Scientist: The starting design is a nanobody against a YbaK/aminoacyl-tRNA synthetase-associated domain-containing protein from unclassified Candidatus Micrarchaeota.

Target: MGEEQFNEIKRVLDSLSVAYEVIEHEAVRTSEEAAAVRGTRLSQGVKAMVIRIKAGGKKVFLVAALPADRRVDLAKLAERLKGELKLARPEEILEVTGCEVGGVPPLGHGLPILFDSSIFAEPEVEFNAGLKTRSIKVSSEGLRKAFESIGAAEFDLASSS

Nanobody: QVQLQESGGGLVQAGGSLRLSCAASERTFSRYGMGWFRQGPGKEREFAAAIFWNGRITYYADSVKGRFTISRDNDKNTVYLQMNSLKPDDTAVYYCAALSQLNIVLFFDPDAYNYWGQGTQVTVSS

How does it sit?

Colleague: A model predicts every structure and binding effect here, so nothing is measured. Numbering runs sequentially along each chain, without an antibody scheme. The binder's CDR1 touches target Gly151, while CDR2 lies against target Gly110, Pro112 and the Lys58 to Val60 strand. CDR3 covers hydrophobic side chains and hydrogen-bonds to the target backbone.

Scientist: Each round makes a replacement in the best design so far, the template. What does R31S do in CDR1?

Colleague: It ranks lower. Binder Arg31 rests against target Gly151, and with serine there is no reliable placement of the nanobody. Serine may be too short.

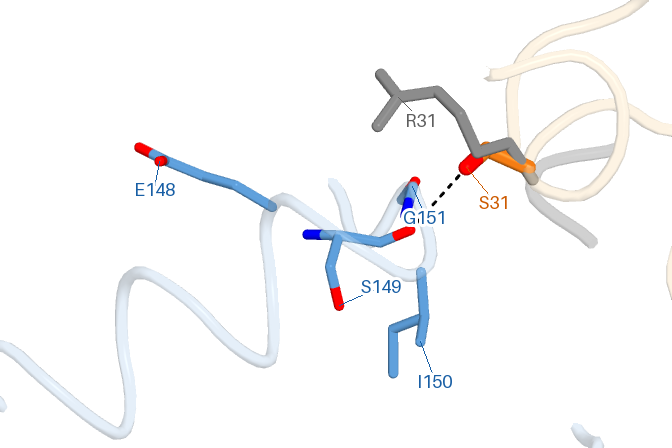
R31S is shown with the old side chain gray, the new one orange, and target Glu148 to Gly151 blue. Each close-up shows one of several predicted models, with close polar atoms joined by dashes; a bond that most other predictions lack is treated as absent in the text.

Scientist: And R31F?

Colleague: That is also predicted to be damaging, with the binding arrangement again uncertain. Bulk alone apparently cannot stand in for arginine's flexible, charged chain.

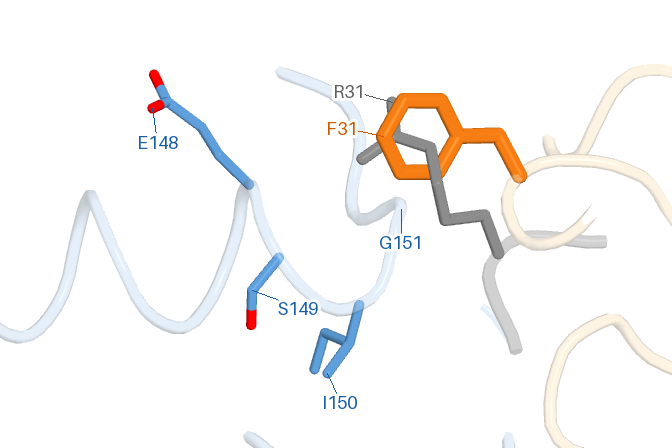
R31F is shown beside target Glu148 to Gly151.

Scientist: What about F52Y in CDR2?

Colleague: It ranks far higher and becomes the template. Either ring lies against target Pro112. Binder Trp53 gains contact with target Gly110, while binder Tyr59 and Phe107 leave target Val60. The added hydroxyl can hydrogen-bond, but these contacts don't explain so large a gain.

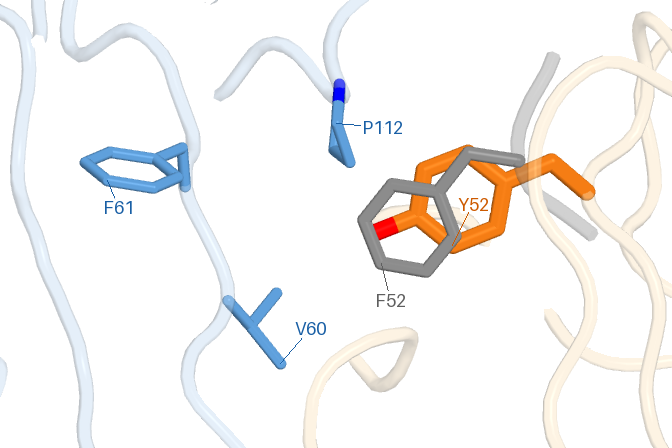
F52Y is shown with target Val60, Phe61 and Pro112.

Scientist: How does R31K fare?

Colleague: It is predicted to be tolerated, with no real gain, so arginine stays. Both residues touch target Gly151 and hydrogen-bond to the Glu148 backbone, and lysine also reaches Ser149. A long, positive side chain seems to suffice.

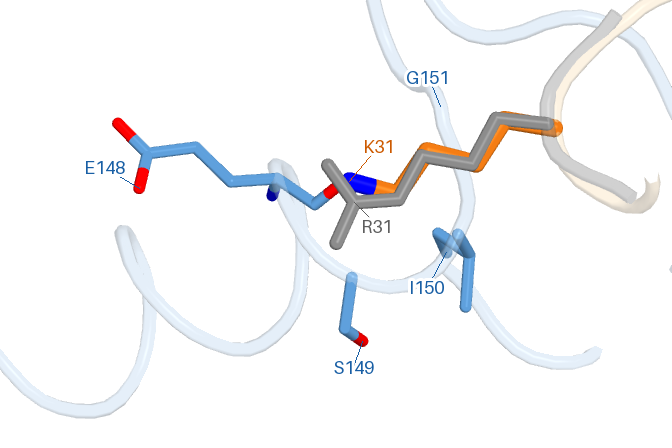
R31K is shown beside target Glu148 to Gly151.

Scientist: And G33I in CDR1?

Colleague: This is predicted to be advantageous and is carried forward. Glycine has no stable contact, and isoleucine only grazes target Pro112. However, binder Tyr52 now hydrogen-bonds to the target's Phe61 backbone and meets Leu111, although some contacts elsewhere disappear. Isoleucine may act indirectly by positioning its neighbours.

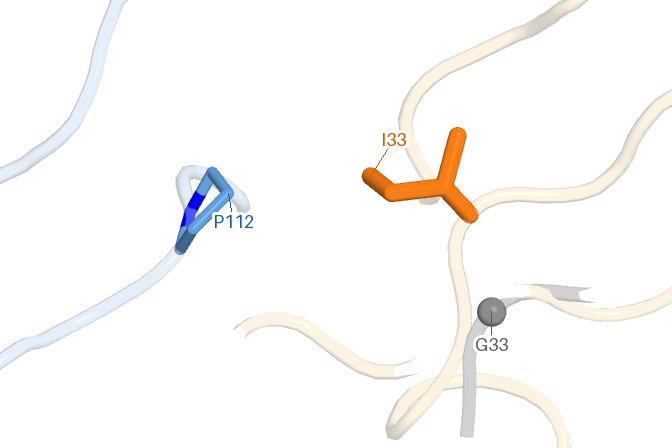
G33I is shown near target Pro112.

Scientist: What does R31K do on this template?

Colleague: It ranks about level and isn't kept. Lysine holds the contacts with target Ile150 and Gly151 but loses the Glu148 backbone bond, suggesting that bond is dispensable.

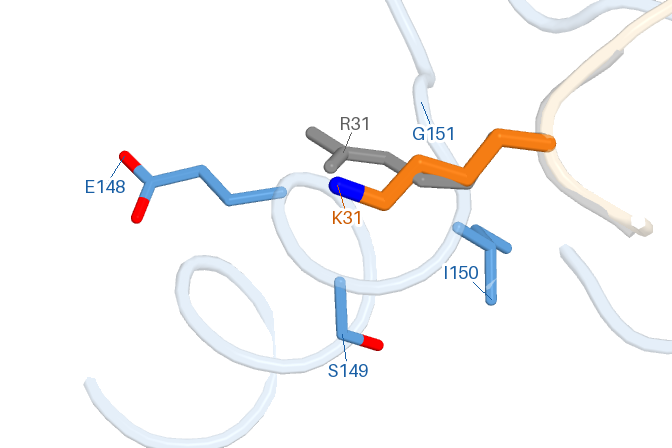
R31K is shown with target Glu148 to Gly151.

Scientist: What about Y52L?

Colleague: It ranks lower. Leucine still touches target Leu111 and Pro112, but its side chain cannot hydrogen-bond to Phe61. Binder Asn54 and Arg56 also lose target Val96. Hydrophobic contact alone seems insufficient here.

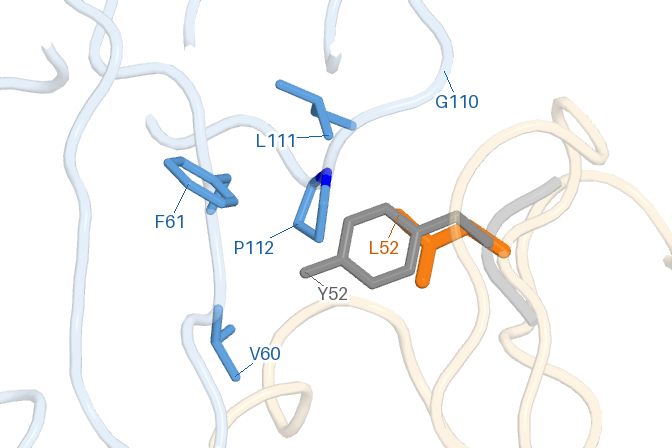
Y52L is shown with target Phe61, Leu111 and Pro112.

Scientist: And Y59E in CDR2?

Colleague: That is predicted to be severely damaging. Binder Tyr59 lies along target Lys58 to Val60 and hydrogen-bonds to the Lys59 backbone. With glutamate, no dependable complex emerges. Despite its lysines, this strand probably suits a broad ring better than a negative charge.

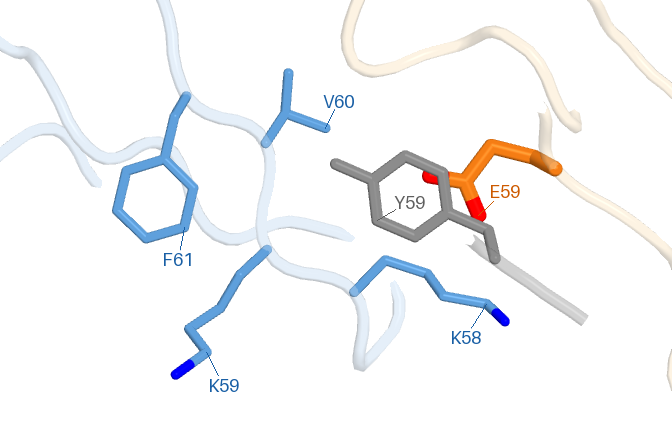
Y59E is shown beside target Lys58 to Phe61.

Scientist: What happens with Y52F?

Colleague: The design ranks far lower. Tyrosine bonds to the target's Phe61 backbone, whereas phenylalanine leaves the nanobody's position uncertain. Only the hydroxyl differs, which points to that hydrogen bond as important.

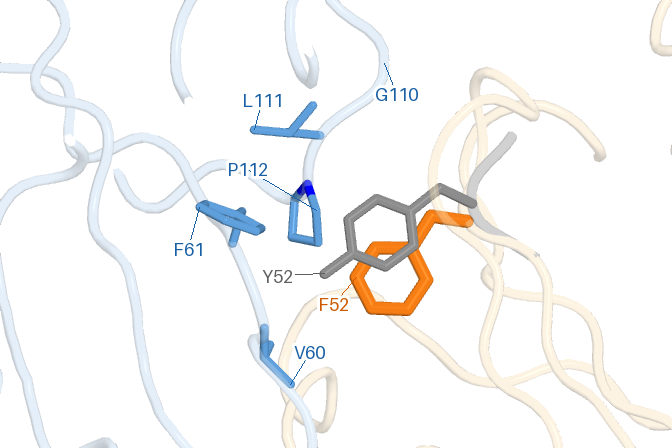
Y52F is laid onto the earlier design's pose, with target Phe61, Leu111 and Pro112.

Scientist: How about I104A in CDR3?

Colleague: It ranks far lower. Isoleucine spans target Val60 and Pro112, while alanine reaches only Pro112, and binder Val105 loses target Ala55. The shorter side chain probably leaves a gap over this hydrophobic patch.

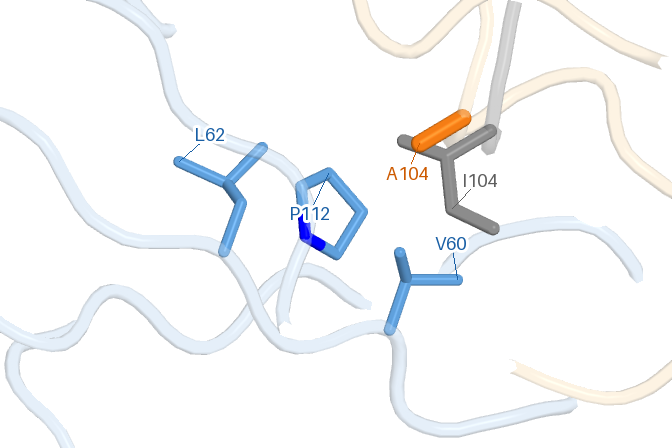
I104A is shown with target Val60, Leu62 and Pro112.

Scientist: And R56S in CDR2?

Colleague: The replacement is predicted to be very damaging. Arginine forms a salt bridge with target Glu4 and leans on Val96 and Thr97, whereas serine just brushes Gly110. Binder Asn54 also loses its bond to the target's Val96 backbone. Lost reach may be the cause.

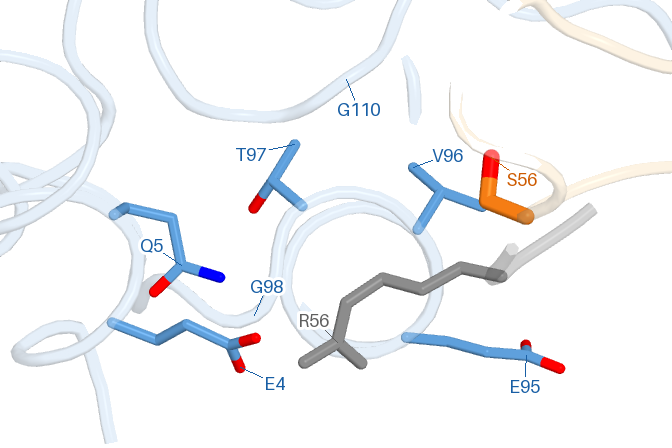
R56S is shown with target Glu4, Val96, Thr97 and Gly110.

Scientist: What does W53R do in the same loop?

Colleague: It ranks higher, giving a new template. Both side chains touch target Gly110. Binder Ile57 gains target Leu111, and the binder's Tyr60 backbone bonds to target Lys58. Meanwhile binder Arg56 gives up target Glu4, Val96 and Thr97, so those contacts appear inessential. The loop may settle better overall.

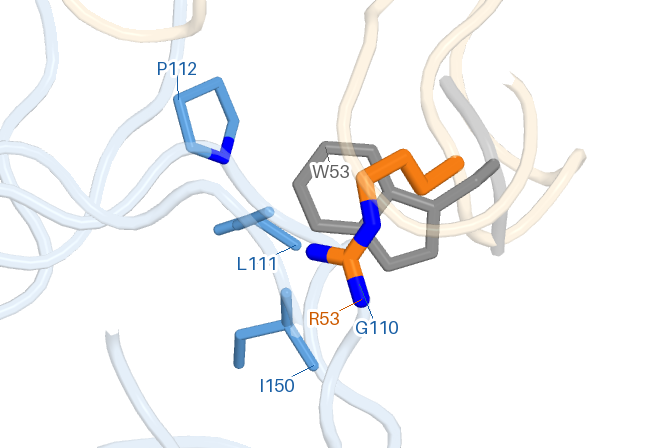
W53R is shown with target Gly110 to Pro112 and Ile150.

Scientist: What about Q101L in CDR3?

Colleague: That one ranks far lower. Glutamine hydrogen-bonds to the backbone of target Ile113, Ile150 and Gly151. Leucine rests on target Pro112, Leu114 and Ala153 but makes none of those bonds. Binder Tyr32 picks up contacts, while binder Arg31 loses target Ser149 to Gly151. The exposed backbone here probably needs a polar partner, and hydrophobic contact doesn't seem to compensate.

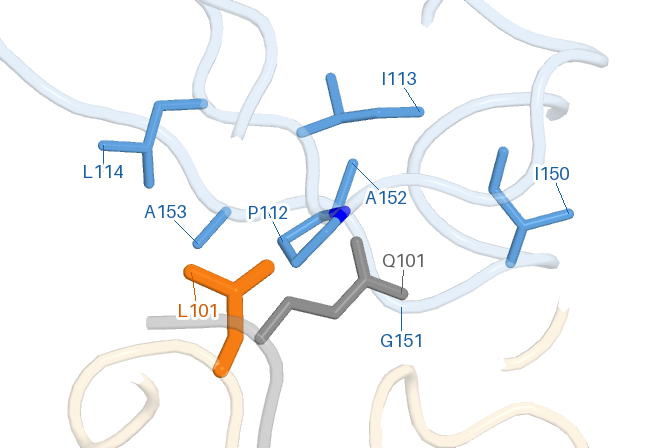
Q101L is shown with target Pro112 to Leu114 and Ile150 to Ala153.

Scientist: And R31K on the current template?

Colleague: The ranking hardly moves, and the template keeps arginine. Either residue lies against target Ser149, Ile150 and Gly151, consistent with their similar length and charge.

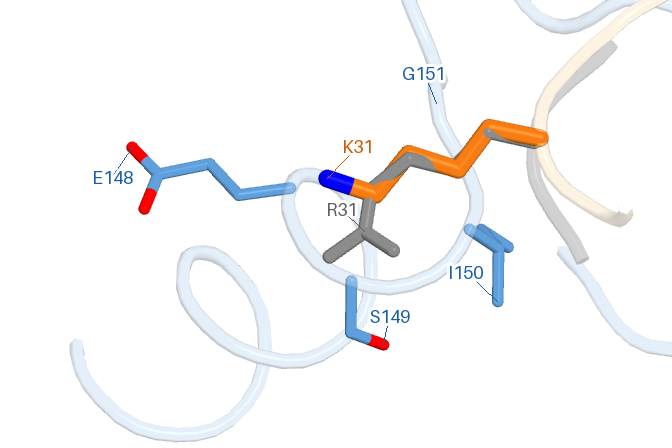
R31K is shown next to target Glu148 to Gly151.

Scientist: How does S30W fare, next door in CDR1?

Colleague: It is predicted to be damaging. Serine only skims target Ser149 and Ile150, and tryptophan makes fuller contact with Ile150. But binder Arg31 loses target Ser149, binder Arg53 leaves target Gly110, and binder Asn54 drops its bond to target Val96. The large ring may nudge its neighbours out of place.

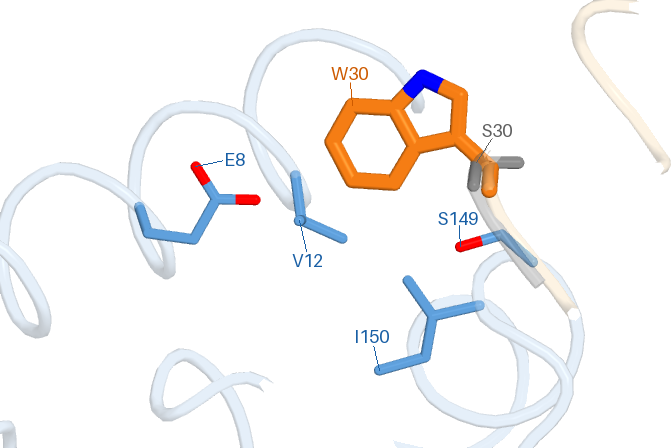
S30W is shown with target Glu8, Val12, Ser149 and Ile150.

Scientist: What happens with R56Y?

Colleague: Tyrosine is predicted to be tolerated, leaving the template unchanged. Arginine here hydrogen-bonds to the target's Glu95 backbone, while tyrosine only grazes that residue. Given serine's poor showing on the earlier template, size may matter more than charge, though so light a contact doesn't establish why.

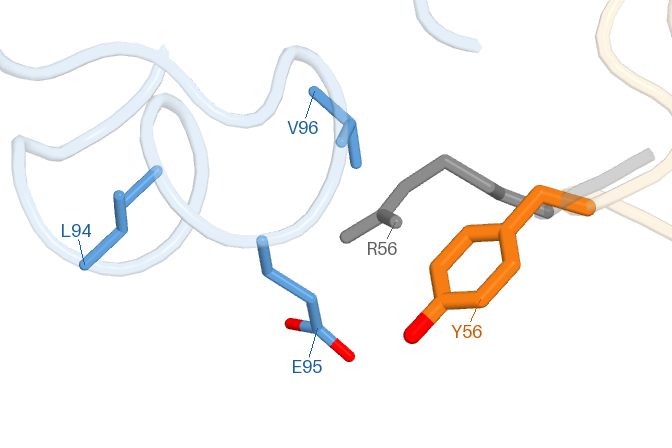
R56Y is shown beside target Leu94, Glu95 and Val96.

Scientist: And I104V?

Colleague: The two rank about equally, so isoleucine stays. Valine still bridges target Val60 and Pro112, which alanine cannot. A branched hydrophobic side chain that reaches both appears to be enough.

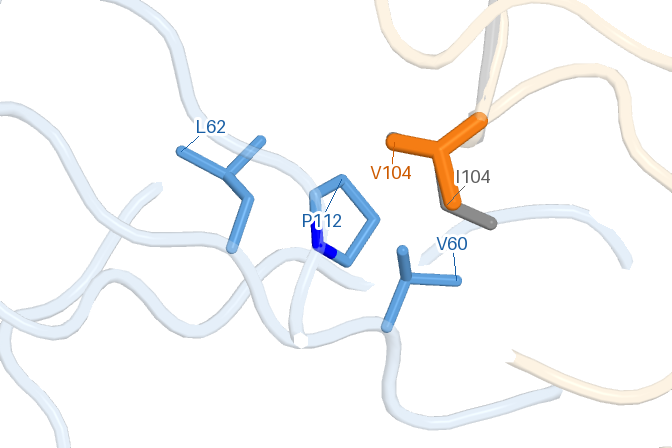
I104V is shown with target Val60, Leu62 and Pro112.

Scientist: Which design is best overall?

Colleague: The one carrying F52Y, G33I and W53R. It ranks far higher than the start, and its interface is predicted with confidence.

Final nanobody: QVQLQESGGGLVQAGGSLRLSCAASERTFSRYIMGWFRQGPGKEREFAAAIYRNGRITYYADSVKGRFTISRDNDKNTVYLQMNSLKPDDTAVYYCAALSQLNIVLFFDPDAYNYWGQGTQVTVSS

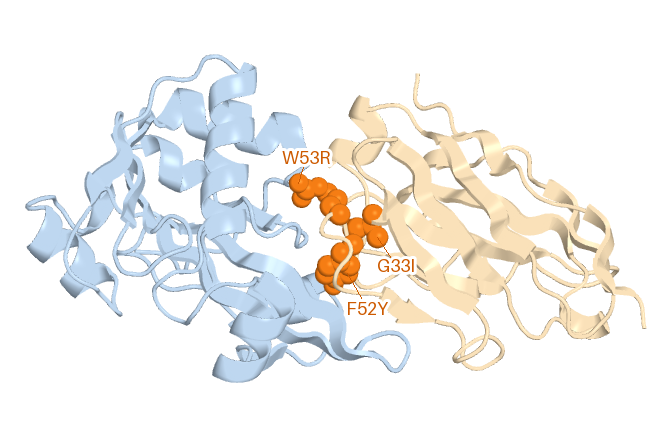
The whole final complex is shown with the target pale blue, the binder pale orange, and the side chains that differ from the start as orange spheres.

Scientist: So what does this target want from a binder?

Colleague: The predictions favor hydrogen bonds to the target's exposed backbone, arranged around hydrophobic contact with its Val60, Leu111 and Pro112. On the binder, that means Tyr52 with its hydroxyl near target Phe61, Gln101 bonding to target Ile113, Ile150 and Gly151, and Tyr59 lying along target Lys58 to Val60. Binder position 104 suits isoleucine or valine, position 31 a long, positive side chain, and position 56 a large one such as arginine or tyrosine. Binder Ile33 and Arg53 are favored too, probably through their effect on neighbouring residues.

The predictions argue against removing the polar groups at binder positions 52 and 101, shrinking 31, 56 or 104 to a very small residue, putting glutamate at 59, or placing a bulky ring at 30 or 31.